# Designing a nanobody against PaaD

The target is phenylacetic acid degradation protein PaaD from Alphaproteobacteria: MENKVTVKQCANALLRNDSCTKNMGIELISVDEGQSVMQMKVRDDMLNGHNTAHGGMIFTLADSALAVACNSYNLPNVAEFCTINFLNPAYMDDILTAHATEVHQQGRNGLYDIHVFNQDKLKIAEFRGKTRQIKGQLVKTD

The starting nanobody, numbered sequentially along its chain: EVQLVESGGGVVQPGGSLRLSCVASRIPFDYRNMAWYRQTPGNQRDWLATIRRFRPAKYADSVKGRFTVSRDNAKNTVYLQMNSLRPEDTALYYCRDKIFDYWGQGTLVTVSS

Computed backbone of the complex, before any changes:
Amino acid sequence: MENKVTVKQCANALLRNDSCTKNMGIELISVDEGQSVMQMKVRDDMLNGHNTAHGGMIFTLADSALAVACNSYNLPNVAEFCTINFLNPAYMDDILTAHATEVHQQGRNGLYDIHVFNQDKLKIAEFRGKTRQIKGQLVKTD
Amino acid sequence: EVQLVESGGGVVQPGGSLRLSCVASRIPFDYRNMAWYRQTPGNQRDWLATIRRFRPAKYADSVKGRFTVSRDNAKNTVYLQMNSLRPEDTALYYCRDKIFDYWGQGTLVTVSS
Repeated sequence: MENKVTVKQCANALLRNDSCTKNMGIELISVDEGQSVMQMKVRDDMLNGHNTAHGGMIFTLADSALAVACNSYNLPNVAEFCTINFLNPAYMDDILTAHATEVHQQGRNGLYDIHVFNQDKLKIAEFRGKTRQIKGQLVKTD
Repeated sequence: EVQLVESGGGVVQPGGSLRLSCVASRIPFDYRNMAWYRQTPGNQRDWLATIRRFRPAKYADSVKGRFTVSRDNAKNTVYLQMNSLRPEDTALYYCRDKIFDYWGQGTLVTVSS
């Protein structure tokens, strides 16, 4: 039986009570099965001691894109192992966009690439996430 | 700039077959979900099929068993094989990259005697 829950319903269910994403101003731009686009403006309270965007803030943006993409099938998934490479600094007022793409799925294990760009299409970071499906449904269908 | 270019449309008799192609440029095609739609005059575009990299393809009930979607990643191309064509299949056929909402310009299929 094909999944009758839409990708948008899955994303909304995941994000509705996500206070972290809301408080950081991370916004859903687009979602499809195994793919997502998330966006965030770098605020002054997100800066590190070098006056660039804190790596943890960039990580959280990329992680949110992973979460929306891997939960798009209405099968709950959690991050199990993640790596990030910071390629260029981001600055206050930059608009960062993260695009997640499923690059492998086998059994309960998913693998995703996330690329983060600024408003000028400069690549800020590359992130790879390994996900694990857990029991249940994100949106109940009973 | 992403471009999707459909081809392979034409005139065919009922019961005939056609294979449509959609060539994608300037996207990381290998993992992208791609879909086919069709539109008759005065109507909304109807979803027909979606090809996914790591999941089975999905089909609308109206074409299941008659249409088959496939891909050739080396050529950045998605195909729609249409068999047992009916006059009701006459439409403008589009491919779509849904995550960024890119559409081709369409290729016309006419099924008539």

All structures and outcomes here are computed predictions, and none has been tested in the lab.

1. The starting design is the first reference, and this variant makes the changes R52→W, R55→K and F100→L. In CDR2, R52 forms salt bridges with target E2 and E33, while R55 pairs with target E102 and rests against Y73 and Q105. CDR3's F100 lies on target V37 and H99. Predicted binding is much weaker, with no reliable pose. Tryptophan cannot replace arginine's charge, though any of the changes could be responsible.

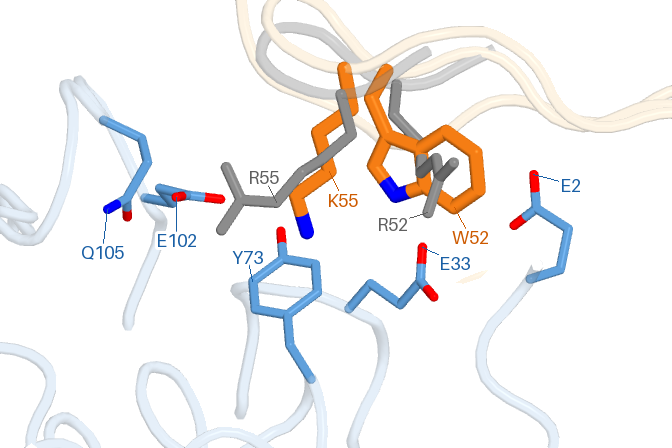
R55→K and R52→W overlaid on the reference pose near target E2, E33 and E102, with old side chains gray, new ones orange and target residues blue. The close-ups each come from a single predicted structure, whose polar contacts are dashed; the text follows the consensus of the predictions, so the two can differ.

2. Next come R52→Y, R55→Q and K58→P. Besides both arginines, this replaces a CDR2 lysine that touches target E2 and pairs with E33. The variant scores far below the reference, and its placement is uncertain. Stripping so much positive charge from a loop facing glutamates is a plausible cause, and proline may also distort the backbone.

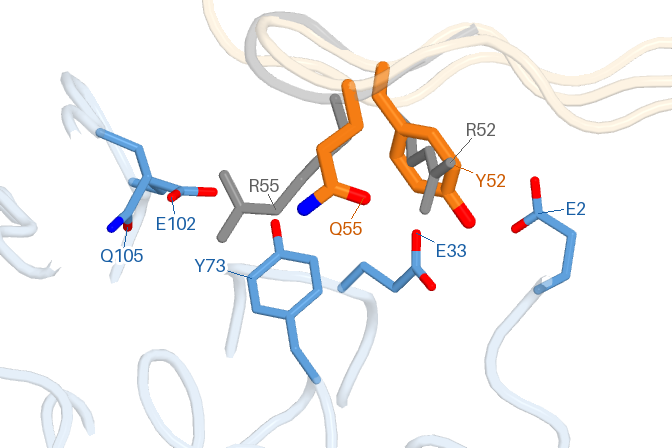
R55→Q and R52→Y overlaid on the reference pose, with target E2, E33 and E102.

3. This variant combines R32→K, K98→F and I99→L. CDR1's R32 only grazes target Q35 and H99. In CDR3, K98 leans on target D32, and I99 covers the target strands at S30–D32 and Q35–V37, with a backbone hydrogen bond to S30. Predicted affinity is much lower, and no clear pose emerges. Phenylalanine seems a poor partner for an aspartate, but its effect is not isolated.

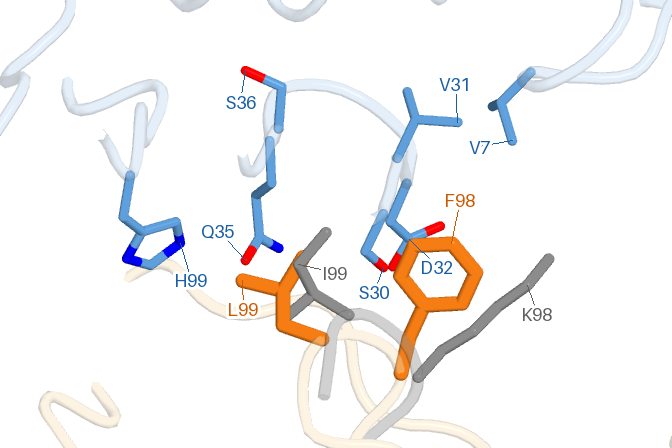
I99→L and K98→F overlaid on the reference pose, with target S30, V31, D32 and Q35.

4. The changes are R52→K, F54→S and K98→R. R52 pairs with target E2 and E33, CDR2's F54 spreads over target E102–Q105, and K98 touches target D32. The variant outperforms the reference in silico and takes its place. K52 keeps the E33 salt bridge, S54 touches only E102 and V103, and R98 gains a salt bridge to D32. In CDR1, binder Y31 leaves V103 but adds hydrogen bonds to target Q35 and D113, and binder N33 adds one to Q35. These polar contacts may outweigh the lost packing, though no single change can claim the credit.

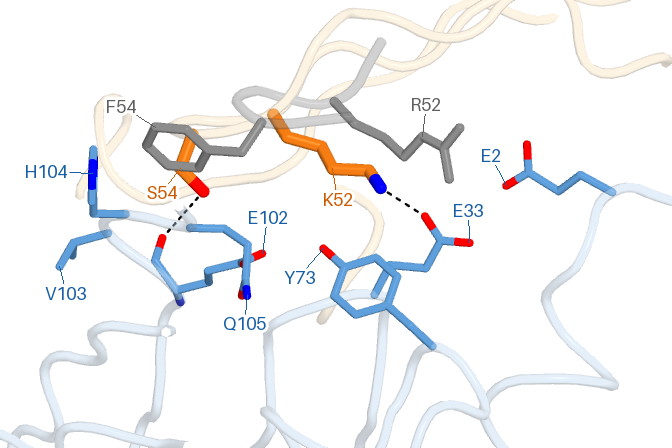
F54→S and R52→K, with target E2, E33 and E102–Q105.

5. With K52, S54 and R98 in place, the next variant tries T50→D, R53→N and R98→A. In CDR2, T50 has no lasting contact and R53 lies against target V103, while R98 holds the bridge to target D32. Predicted binding is far weaker, without a dependable pose. Removing arginines while adding an aspartate probably suits this acidic surface badly.

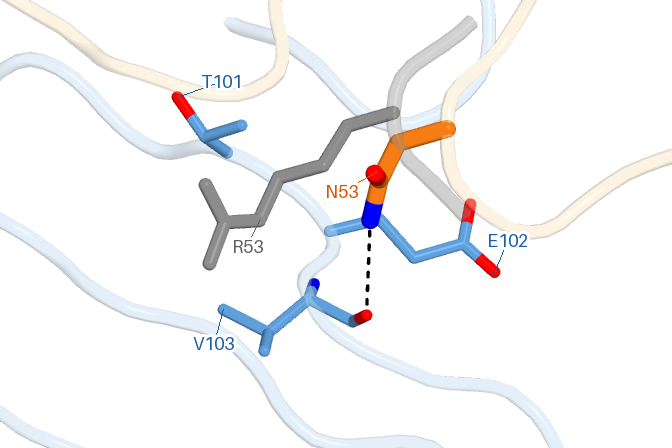
R53→N, with target T101, E102 and V103.

6. T50→D returns, now with N33→H and K52→Y. Binder N33 hydrogen bonds to target D32, Q35 and the backbone of E33. K52 pairs with E33, and T50 stays clear of the target. This combination scores well below the reference and finds no settled position. Histidine may not fit asparagine's hydrogen-bond geometry, and tyrosine gives up the salt bridge.

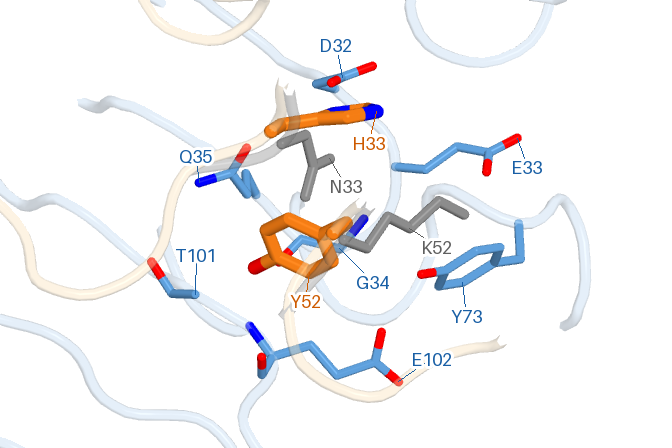
K52→Y and N33→H overlaid on the reference pose, with target D32, E33 and Q35.

7. S54→Y, P56→D and K58→E all fall in CDR2. S54 touches target E102 and V103, P56 has no regular partner, and K58 pairs with target E33. The variant underperforms in silico. With the pose uncertain, contacts offer no explanation, although added negative charge near the target's glutamates could contribute.

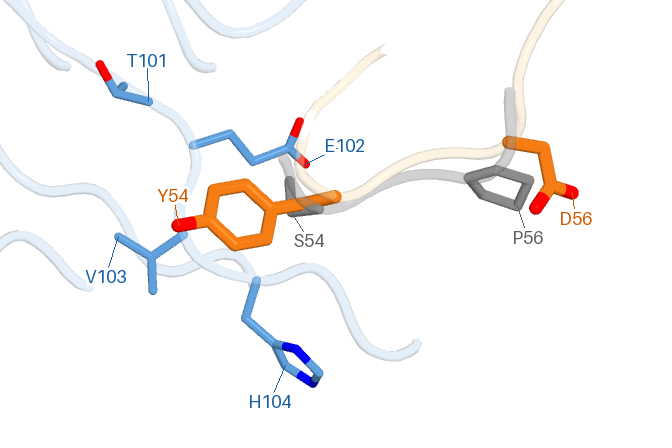
S54→Y and P56→D, with target T101–H104.

8. Here the changes are N33→R, R98→Y and I99→L. All the original residues meet target D32: N33 by a hydrogen bond, R98 by a salt bridge and I99 by packing. Predicted affinity is far lower, and the nanobody cannot be placed reliably. Arginine may be too long for asparagine's close-range bonds, while tyrosine lacks the charge to pair with D32.

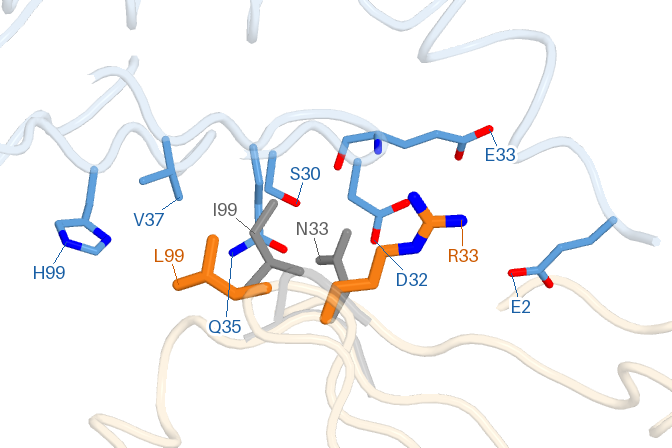
I99→L and N33→R overlaid on the reference pose, with target S30, D32, E33 and Q35.

9. This variant makes Y31→F, F100→Y and D101→S. Y31 touches target T101 and H115 and hydrogen bonds to D113 and, through its backbone, Q35. F100 sits on target V37 and H99, and binder D101 makes no persistent contact. It scores below the reference, with no trustworthy pose. Losing the hydroxyl at binder position 31 or adding one beside target V37 might matter, but the effects cannot be separated.

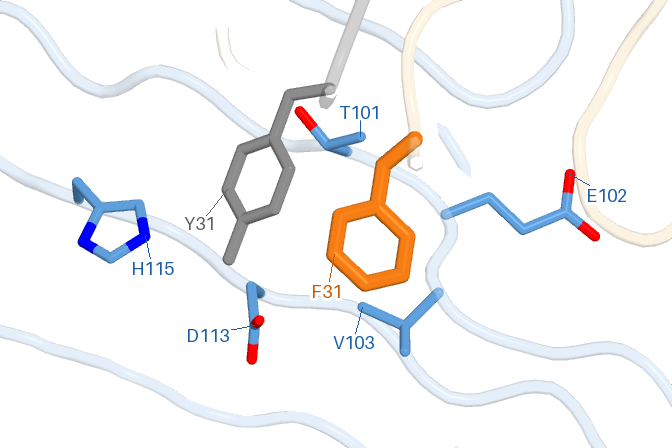
Y31→F, with target T101, V103, D113 and H115.

10. R32→G is tested alone, removing a side chain that just brushes target Q35. Predicted binding is much weaker, and the pose becomes unreliable. So faint a contact does not explain the drop. Glycine's flexibility may instead loosen CDR1 between Y31 and N33, both of which bond to the target.

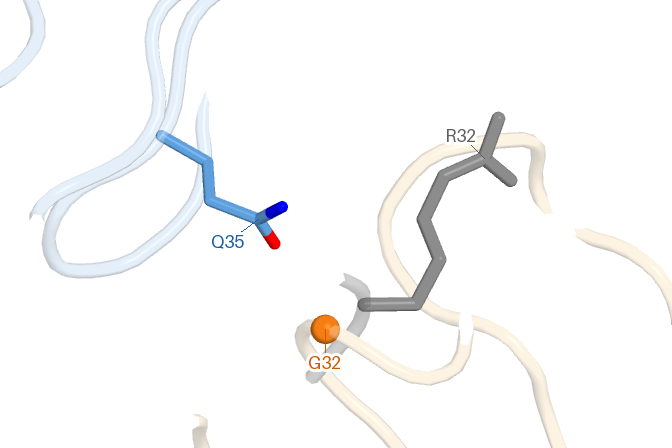
R32→G overlaid on the reference pose, with target Q35.

11. Another single change, R55→Y, replaces the arginine that pairs with target E102, rests on Y73 and hydrogen bonds to Q105. The variant underperforms by a wide margin in silico and has no clear placement. Tyrosine can pack and hydrogen bond, so the missing charge is a likely cause. Lysine and glutamine also appeared in poorly scoring variants, though alongside other changes, so arginine's reach and shape may count too.

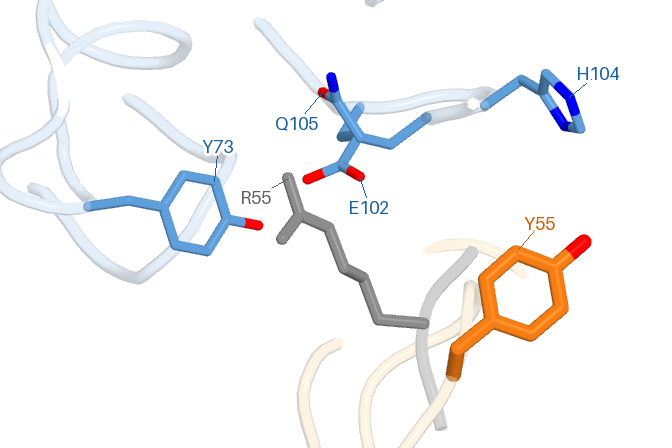
R55→Y, with target Y73, E102, H104 and Q105.

12. R32→N revisits the binder residue that skims target Q35. Predicted affinity is higher, and this variant becomes the reference. N32 hydrogen bonds to Q35, and binder I99 packs against target S36, while binder Y31 and N33 each give up a hydrogen bond to Q35. A short amide seems to suit this spot, offering a close polar contact without glycine's floppiness.

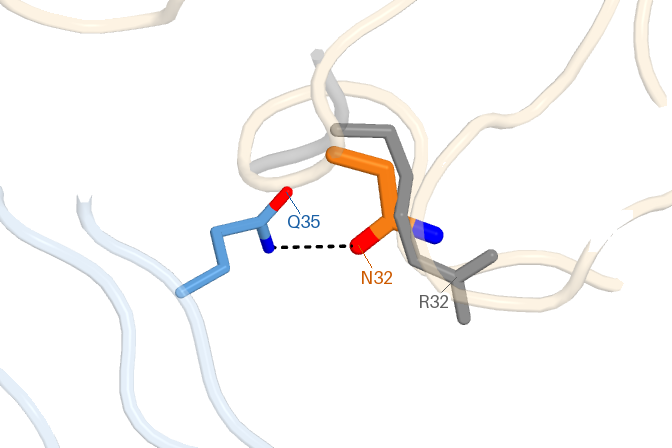
R32→N, with target Q35.

13. Building on N32, this variant adds P28→I, F29→Y and I99→L. Neither P28 nor F29, both in CDR1, touches the target consistently, while I99 covers target S30–D32 and Q35–V37. It scores far below the reference, leaving no credible pose to inspect. Losing proline could relax CDR1, or leucine could fit the strands differently.

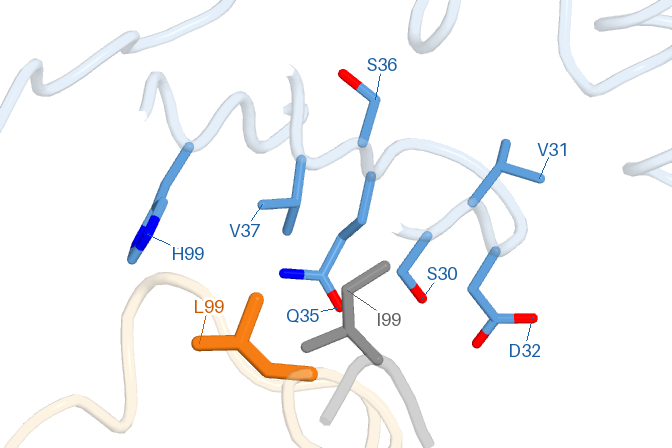
I99→L overlaid on the reference pose, with target S30–D32 and Q35–V37.

14. The next set is N33→R, R98→H and I99→T. N33 bonds to target D32, E33 and Q35, R98 pairs with D32, and I99 packs across the same strands. Predicted binding is much weaker, and the pose is again unresolved. Each change could cost something: arginine is bulky, histidine is mostly uncharged, and threonine offers less hydrophobic surface.

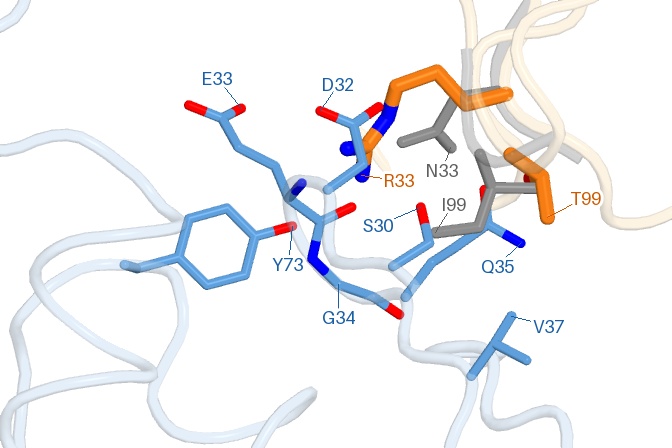
I99→T and N33→R overlaid on the reference pose, with target S30, D32, E33 and Q35.

15. F29→Y and I99→L are now joined by K58→E. F29 has no stable contact, I99 packs on the strands and bonds to target S30, and K58 pairs with target E33. The variant outperforms the reference in silico and replaces it. Y29 reaches target H99 and F117, and binder N32 gains a hydrogen bond to H99, while binder Y31 lets go of T101 and D113. L99 keeps most of the packing but loses S36 and the S30 bond. E58 sits near the like-charged E33, so its contacts do not explain the gain. Since variant 13 shares Y29 and L99, the contrast points to keeping P28, introducing E58, or both.

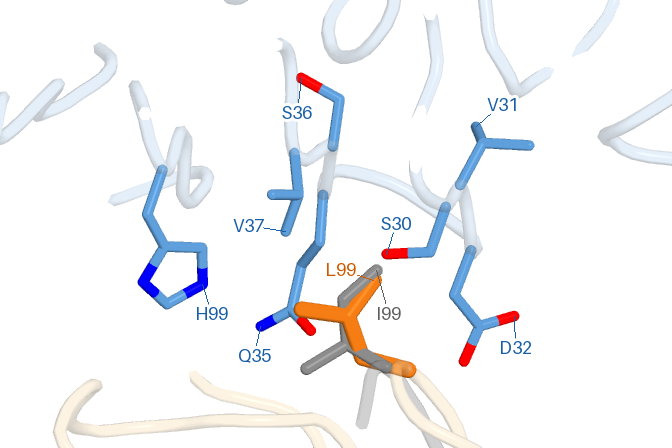
I99→L, with target S30–D32, Q35–V37 and H99.

Variant 15 is the best overall, carrying F29→Y, R32→N, R52→K, F54→S, K58→E, I99→L and K98→R. It scores far above the start, and its predicted interface is moderately confident.

The final sequence: EVQLVESGGGVVQPGGSLRLSCVASRIPYDYNNMAWYRQTPGNQRDWLATIKRSRPAEYADSVKGRFTVSRDNAKNTVYLQMNSLRPEDTALYYCRDRLFDYWGQGTLVTVSS

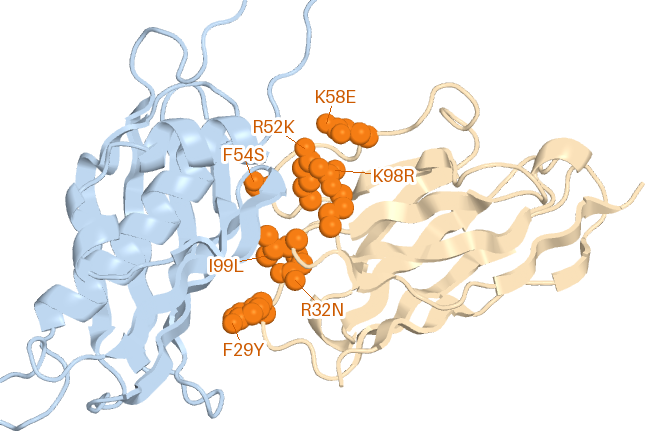
The final complex, with the target pale blue, the binder pale orange and side chains that differ from the start as orange spheres.

Against this target, the predictions favor positive side chains aimed at its acidic residues: binder K52 at E33, R53 at D113, R55 at E102, and R98 at D32 and E33. R55 has the most direct support, since it was changed alone. Not every charge pair appears necessary, as the best design accommodates E58.

They also favor short amides in CDR1, with binder N32 bonding to target H99 and N33 to target D32, E33 and Q35. Hydrophobic packing comes from binder leucine or isoleucine at 99 across the S30–V37 strands, F100 on target V37, and Y29 on target H99 and F117. A small serine suffices at binder position 54.

The clearest changes to avoid are glycine at binder position 32 and tyrosine at 55. With less certainty, because they were only tried in combination, the predictions also disfavor uncharged residues at binder positions 52 and 98, larger ones at 33, and replacing P28.